The target was a DUF7674 domain-containing protein, and the sequence used may represent just one domain of it.

Target sequence: MKQFNESLVRKMERLASITISSLQLGKKARTKRCLALADELLSKGNEEMKNAITNVYLYSVSHYLELNRYPISKMLPVTLRNEYVKQINTSGV

The site was a mostly helical surface. It offered nonpolar and aromatic side chains such as Val56, Tyr59 and Leu67, polar ones such as Asn55, Ser60 and His63, and the acidic Glu13 and Glu66, while a loop contributed Phe4. The starting design was a minibinder of 64 residues that faced this surface with its first and fourth helices.

Starting sequence: ESVYERRFKRLSPTGQEAVREVLEAKKRGFSEKEIEELIEKLRPKFKNPIAFHHFKHHARAMLQ

Backbone model:
């Protein structure tokens, strides 16, 4: 996996930015819709999409949630939450 | 272990070196705009755009 689809990477960066902006603005319904869309893409997408959601979208959104002490387990839909837990365990911490 | 330490460890070696460059620039008094310019200048060092994304996100968090 030396090279990702740059267009897909940019799209997931944008989705992450929208999700984070929604959190900052207190737009709970938009936040939930963004997370649900990402969860569906992770659940039903091909390997390229799963990698982009995991390594771009979830990476950025979870980083923001951690820094701002959000209740991550309550906010992430199940597919994203399971992947987040895997990332924590795999990183050796 | 802090969020910054955990996320730093997840960066590629190129990303870790790039973070050190950003920290040094900040110590030298670079403005936020100058730091953003440095981040983009460092993009060609990354073969993997995911690794660049991880570095960029981390560096921006350091500005907060």
């Amino acid at each position: 996996m030396k090279q990702f689809n740059e267009s897909l990477v940019r799209k997931m960066e944008r989705l992450a930015s929208i999700t984070i902006s929604s959190l900052q603005l207190g737009k709970k319904a938009r936040t939930k819709r963004c997370l649900a869309l990402a969860d569906e893409l992770l659940s039903k997408g091909n390997e390229e999409m799963k990698n982009a959601i995991t390594n771009v979208y979830l990476y950025s959104v979870s980083h923001y949630l951690e820094l701002n002490r959000y209740p991550i387990s309550k906010m992430l839909p199940v597919t994203l939450r399971n992947e987040y837990v895997k990332q924590i365990n795999t990183s050796g911490v | 272990e802090s969020v910054y330490e955990r996320r730093f460890k997840r960066l590629s070696p190129t990303g870790q070196e790039a973070v050190r460059e950003v920290l040094e620039a900040k110590k030298r008094g670079f403005s936020e705009k100058e730091i953003e310019e440095l981040i983009e200048k460092l993009r060609p060092k990354f073969k993997n755009p995911i690794a660049f994304h991880h570095f960029k996100h981390h560096a921006r968090a350091m500005l907060q």

Every structure and binding outcome described here was predicted by computer, and none was measured. Each trial mutated the best design so far, called the template, and was compared with it.

## Trial 1: Tyrosine at position 54

The first trial put tyrosine in place of His54, in the binder's fourth helix. The histidine hydrogen-bonded to the backbone of target Asn55 and rested against target Tyr59.

The mutation was predicted to be deleterious and was dropped. The model could not place the mutant reliably on the target. Tyrosine's longer, bulkier side chain probably could not fit here while preserving the backbone bond.

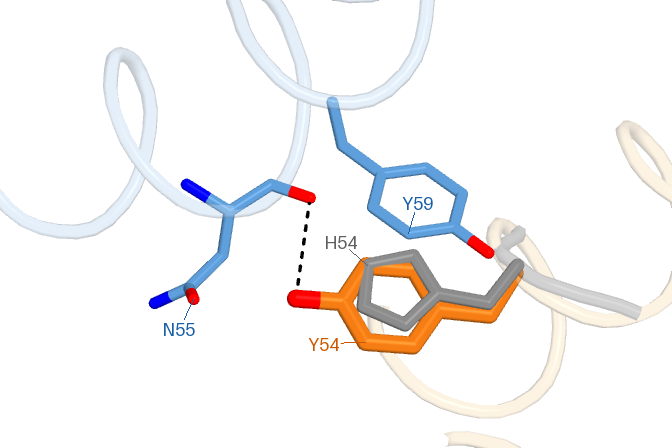
Tyrosine (orange) in place of binder His54 (gray), with target Asn55 and Tyr59 (blue). These views use one predicted model apiece and draw its polar contacts as dashes; only those that persist from model to model count as bonds in the text.

## Trial 2: Phenylalanine at position 54

Next came phenylalanine in place of His54, again replacing the binder's partner for target Asn55 and Tyr59.

Predicted affinity was lower, and the template stayed. No trustworthy binding geometry emerged. Phenylalanine's side chain cannot donate a hydrogen bond, so the result suggested that an aromatic ring alone was not enough beside target Tyr59.

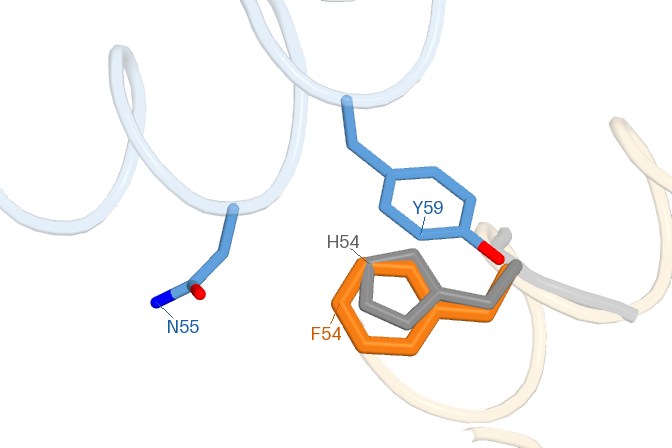
Phenylalanine in place of binder His54, with target Asn55 and Tyr59.

## Trial 3: Glutamine at position 7

In the binder's first helix, glutamine went in place of Arg7. The arginine formed a salt bridge with target Glu66, hydrogen-bonded to target Ser62 and the backbone of Tyr59, and lay against target Tyr59 and His63.

This change was expected to hurt and was not kept. The modelled complex was too uncertain to interpret. Being shorter and uncharged, glutamine presumably could not span the same set of partners.

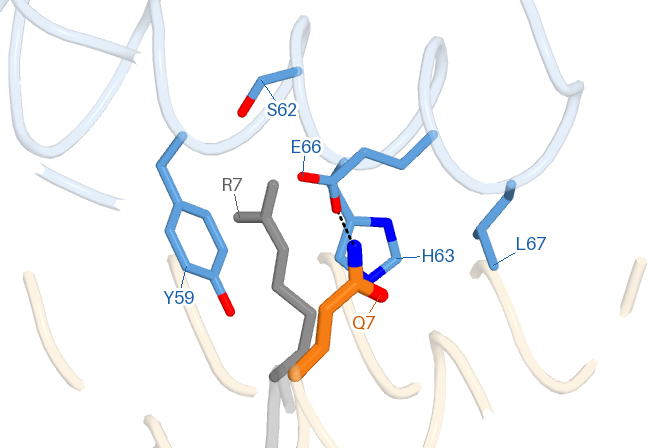
Glutamine in place of binder Arg7, with target Tyr59, Ser62, His63, Glu66 and Leu67.

## Trial 4: Glutamate at position 7

This trial put glutamate in place of Arg7, the binder residue that linked target Tyr59, Ser62, His63 and Glu66.

The mutant was less likely to bind, by the model, and was set aside. Its position on the target was unresolved. Reversing the charge would remove the salt bridge and might add repulsion from target Glu66.

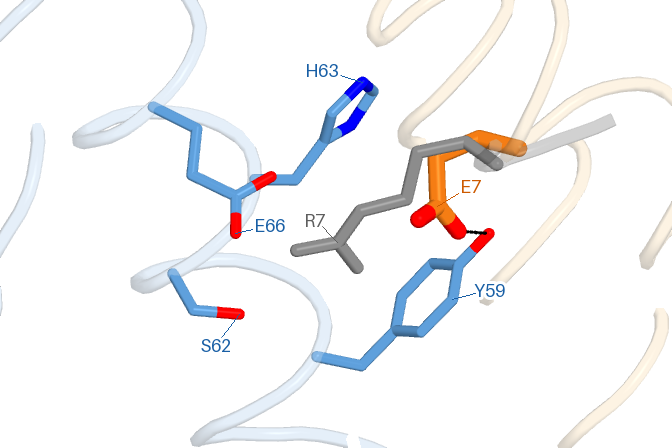
Glutamate in place of binder Arg7, with target Tyr59, Ser62, His63 and Glu66.

## Trial 5: Positions 3 and 7

The first helix received isoleucine in place of Val3 and lysine in place of Arg7. The valine touched target Glu66 and Leu67, next to the arginine's network around target Ser62 and Glu66.

The pair was predicted to destabilize the complex and was discarded. There was no dependable structure to inspect. Lysine keeps the charge but lacks arginine's flat guanidinium group, which can donate hydrogen bonds in several directions. A need for that group would fit every replacement of Arg7, although the isoleucine may also have contributed.

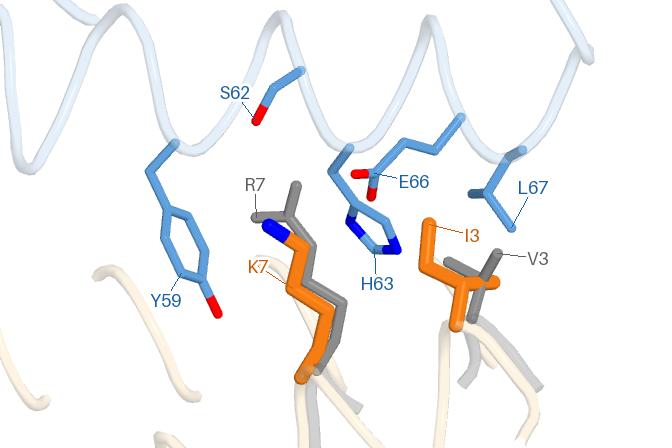
Isoleucine and lysine in place of binder Val3 and Arg7, with target Tyr59, Ser62, His63, Glu66 and Leu67.

## Trial 6: Glutamine at position 54

Glutamine was tried in place of binder His54, which bonded to the backbone of target Asn55 and leaned on target Tyr59.

The mutation was predicted to be beneficial, and this design became the template. Gln54 preserved both interactions. Nearby, binder His57 gained a hydrogen bond to the side chain of target Ser60, while losing its bond to target His63 and its contact with Tyr59. Binder Arg43 also came near the like-charged target Arg10. A slim, flexible amide may have made the backbone bond more comfortably than a ring.

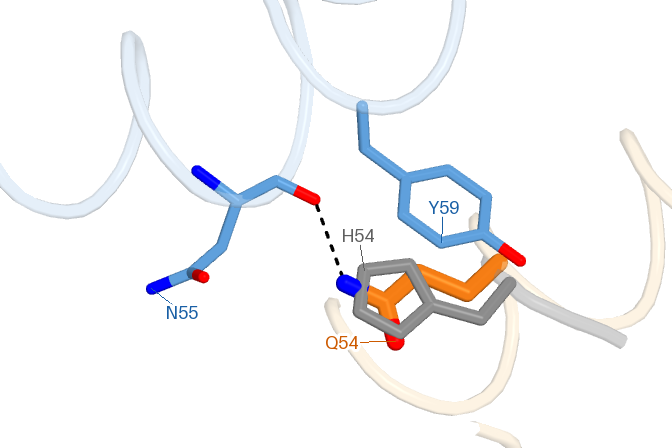
Glutamine in place of binder His54, with target Asn55 and Tyr59.

## Trial 7: Valine at position 11

In a binder loop, valine went in place of Leu11, which only grazed target Tyr59.

Predicted affinity was lower, so leucine remained. Valine's contact was equally marginal, and binder His57 regained its contact with target Tyr59 and its bond to His63. These changes did not clearly explain the result.

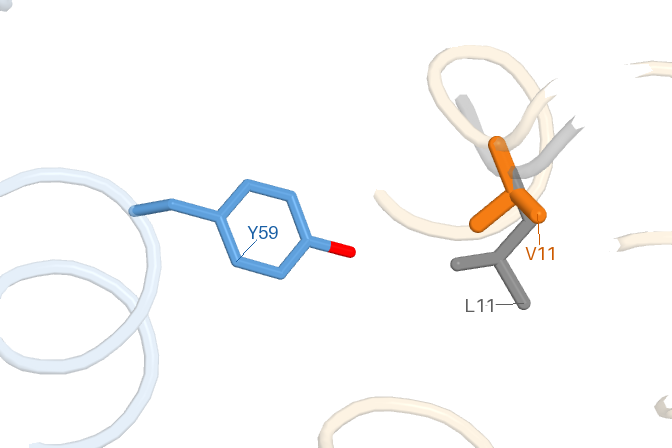
Valine in place of binder Leu11, with target Tyr59.

## Trial 8: Positions 3 and 53

This trial combined histidine in place of Val3 with lysine in place of His53. The valine lay against target Glu66 and Leu67. His53, in the binder's fourth helix, hydrogen-bonded to target Glu13, Ser60 and the backbone of Val56, and also nestled against Glu13 and Val56.

The combination was predicted to be strongly deleterious and was rejected. The model found no convincing way to dock it. Lysine probably could not reproduce the compact ring's pattern of donor and acceptor, but the effects of the two mutations could not be separated.

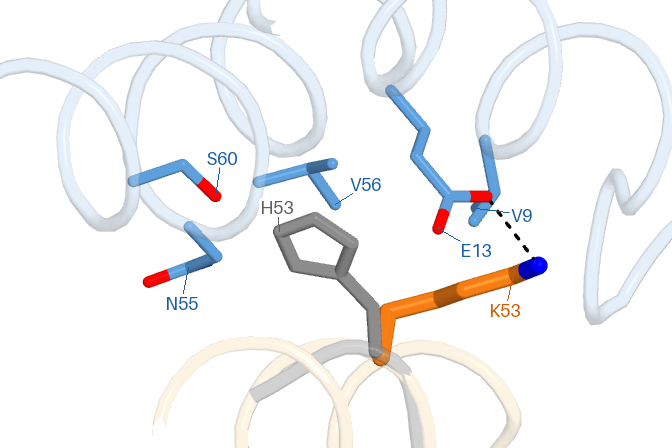
Lysine in place of binder His53, with target Val9, Glu13, Asn55, Val56 and Ser60.

## Trial 9: Histidine at position 56

Histidine went in place of Lys56, a residue of the binder's fourth helix that formed a salt bridge with target Glu13.

The change was predicted to be neutral, and the template was retained. His56 made no persistent contact with the target. The salt bridge thus seemed to add little, as is common when water competes for charged groups.

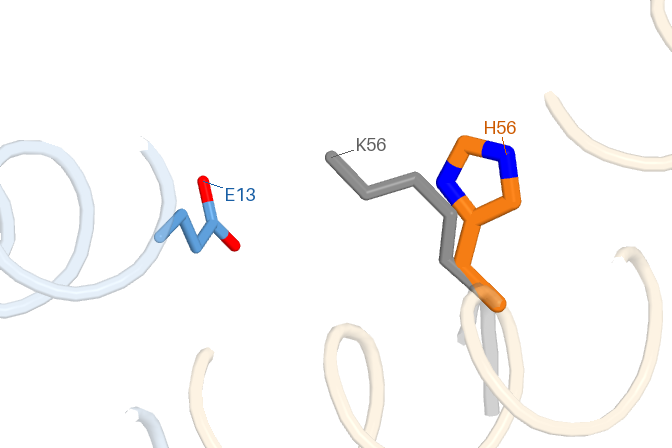
Histidine in place of binder Lys56, with target Glu13.

## Trial 10: Methionine at position 48

Methionine was introduced in place of Asn48, a binder loop residue that lightly brushed target Phe4.

The mutation was expected to hurt and was not carried forward. Methionine found no lasting partner, while binder His57 regained contact with target Tyr59. The contacts offered no clear cause. Asparagine often caps the start of a helix, so one possibility was that the binder's fourth helix lost such support.

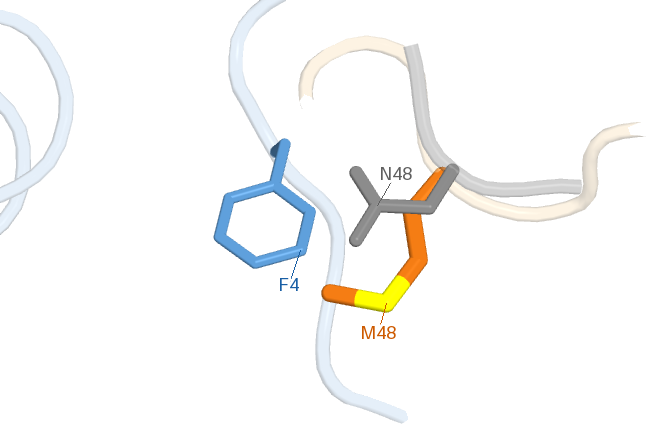
Methionine in place of binder Asn48, with target Phe4.

## Trial 11: Positions 54 and 56

The fourth helix received serine in place of Gln54 and alanine in place of Lys56. The glutamine engaged target Tyr59 and the backbone of Asn55, and the lysine paired with target Glu13.

Predicted affinity was much lower, and neither mutation was kept. The bound arrangement was uncertain. Since the salt bridge had seemed dispensable in trial 9, a plausible cause was that serine was too short to reach the target backbone, although it was never tested alone.

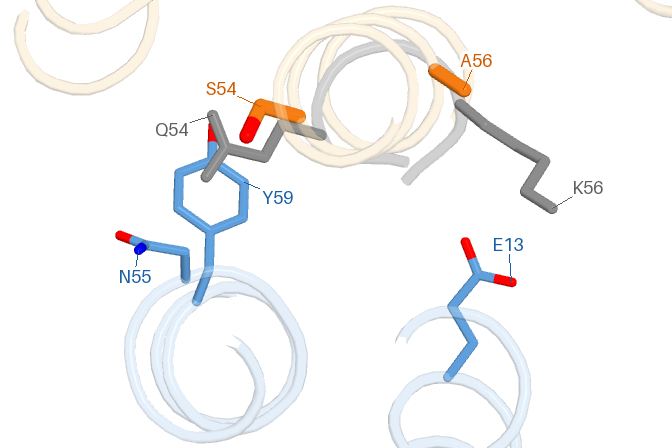
Serine and alanine in place of binder Gln54 and Lys56, with target Glu13, Asn55 and Tyr59.

## Trial 12: Positions 50 and 57

In the same helix, histidine went in place of Ile50 and phenylalanine in place of His57. The isoleucine touched target Asn55 and Val56. His57 hydrogen-bonded to the backbone and side chain of target Ser60 and sat against Ser60 and His63.

This design was far more likely to bind, by the model, and became the template. His50 kept the isoleucine's contacts, reached target Asn51 and hydrogen-bonded to Asn55. Phe57 gave up the hydrogen bonds but settled among target Ile20, Tyr59, Ser60 and His63. Binder Arg43 also no longer lay close to target Arg10. The new polar bond, the broader packing or both could have accounted for the gain.

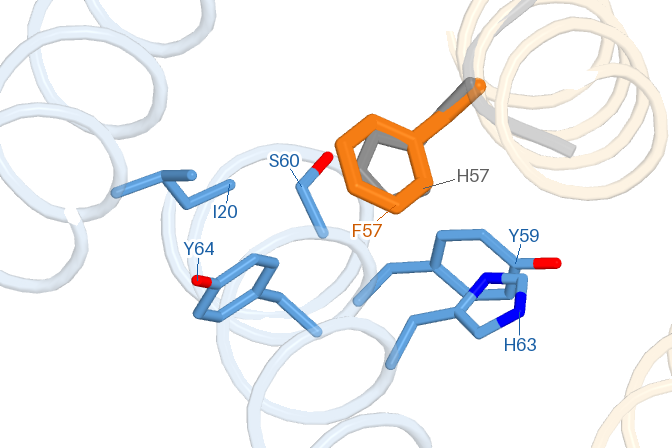
Phenylalanine in place of binder His57, with target Ile20, Tyr59, Ser60, His63 and Tyr64.

## Trial 13: Aspartate at position 48

Aspartate was tried in place of the binder's loop residue Asn48, which now rested against target Phe4.

Predicted affinity was essentially unchanged, so asparagine stayed. Asp48 kept the Phe4 contact, while binder His50 lost its hydrogen bond to target Asn55, hinting that this bond was not crucial. Aspartate resembles asparagine in size and helix-capping ability, which might explain why it was tolerated when methionine was not.

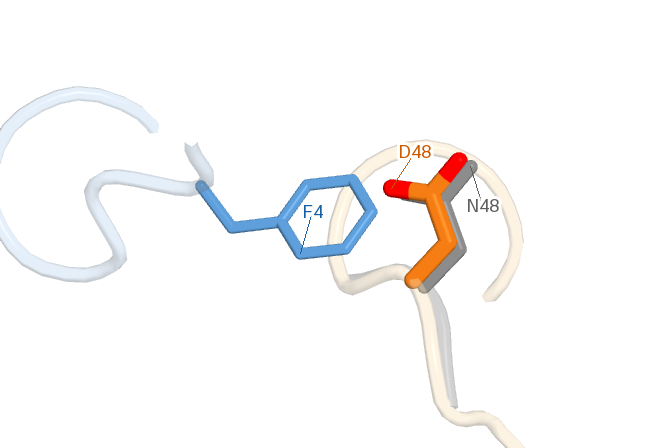
Aspartate in place of binder Asn48, with target Phe4.

## Trial 14: Leucine at position 4

In the binder's first helix, leucine went in place of Tyr4, which lay against target Leu67.

The mutation was predicted to stabilize the complex and joined the template. Leu4 maintained the Leu67 contact, and binder His58 gained a hydrogen bond to target His63. The smaller aliphatic side chain may have matched its nonpolar partner while letting the neighboring helix sit more favorably.

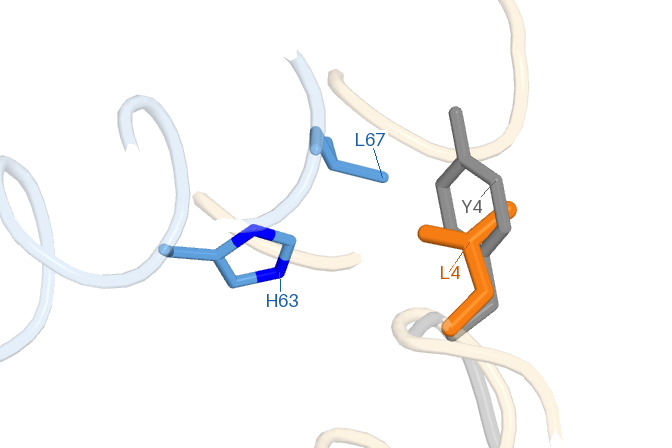
Leucine in place of binder Tyr4, with target His63 and Leu67.

## Trial 15: Positions 54 and 61

This trial put histidine in place of Gln54 and valine in place of Ala61, both in the binder's fourth helix. The glutamine contacted target Asn55 and Tyr59, whereas the alanine scarcely reached target His63 and Leu67.

The pair was expected to hurt greatly and was dropped. His54 kept the glutamine's interactions, and Val61 pressed against target Leu67. Elsewhere, binder Arg7 lost its packing against target Tyr59, binder Arg10 its hydrogen bond to target Gln87, and binder His50 its contact with target Val56. The branched valine may have wedged the surfaces apart, adding to the cost of undoing trial 6.

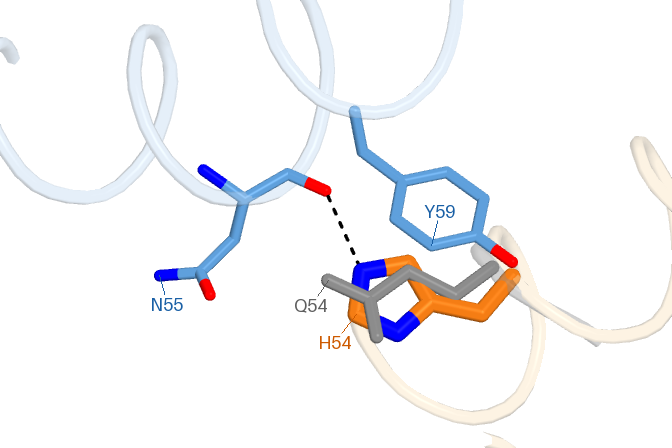
Histidine in place of binder Gln54, with target Asn55 and Tyr59.

## Trial 16: Tyrosine at position 58

Tyrosine went in place of His58, which reached from the binder's fourth helix to hydrogen-bond with target His63.

By the model, the mutant was less likely to bind, and histidine was retained. Tyr58 touched His63 without bonding to it. The larger ring's packing apparently did not repay the lost polar interaction.

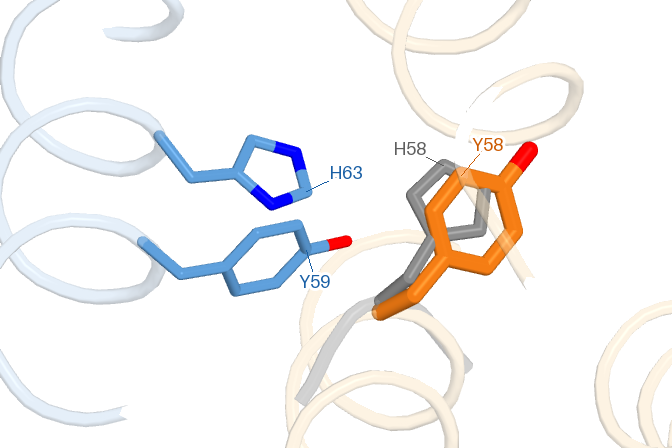
Tyrosine in place of binder His58, with target Tyr59 and His63.

## Trial 17: Positions 48 and 57

The binder received aspartate in place of Asn48 and histidine in place of Phe57. The asparagine touched target Phe4, and the phenylalanine lay among target Ile20, Tyr59, Ser60 and His63.

Together they were predicted to be neutral, leaving the template unchanged. Asp48 had no stable target contact. His57 lost Ile20 but kept the other neighbors and hydrogen-bonded to the backbone and side chain of target Ser60. Polar bonding seemed able to replace some nonpolar packing here. This also hinted that His50 mattered in trial 12, although no variant isolated it.

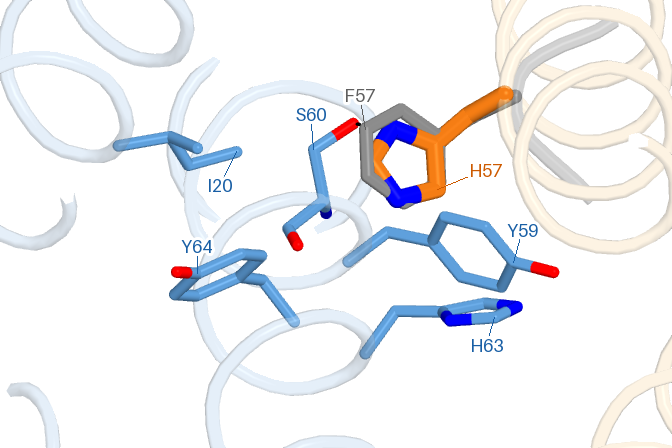
Histidine in place of binder Phe57, with target Ile20, Tyr59, Ser60, His63 and Tyr64.

## What the predictions favored

The best design was that of trial 14. It carried leucine in place of Tyr4, histidine in place of Ile50, glutamine in place of His54 and phenylalanine in place of His57. Its predicted affinity was far higher than that of the starting design, and its interface was modelled with confidence.

Final sequence: ESVLERRFKRLSPTGQEAVREVLEAKKRGFSEKEIEELIEKLRPKFKNPHAFHQFKFHARAMLQ

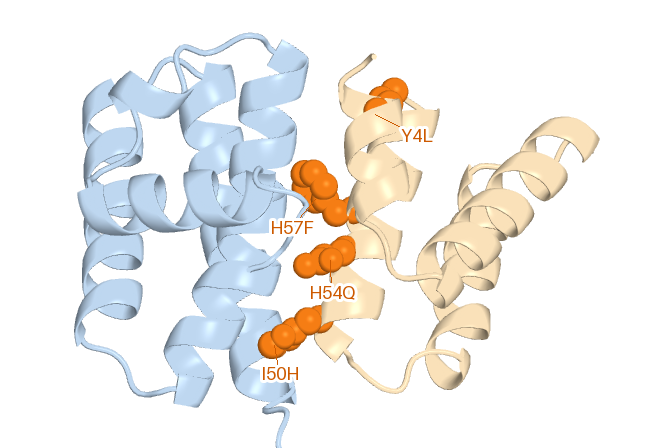
The final complex, with the target in pale blue, the binder in pale orange and the side chains that differ from the start as orange spheres.

On the binder's first helix, the predictions favored arginine at position 7, joining target Tyr59, Ser62, His63 and Glu66. Beside it, the aliphatic Val3 and Leu4 covered target Leu67.

On the fourth helix, they favored polar side chains of suitable reach: histidine at 53 for target Glu13 and Ser60, glutamine at 54 for the backbone of target Asn55, and histidine at 58 for target His63. The largest predicted gain came from histidine at 50 together with phenylalanine at 57, although histidine also appeared to serve at 57. Position 48 seemed to suit a short polar residue, and the salt bridge from position 56 appeared optional.

The predictions argued against replacing binder Arg7, putting phenylalanine or tyrosine at 54, or introducing tyrosine at 58, methionine at 48 or valine at 11. Histidine at 3, lysine at 53, serine at 54 and valine at 61 were also suspect, though each was seen only in a double mutant. Overall, the modelled target favored well-placed hydrogen bonds and snug packing over added bulk alone.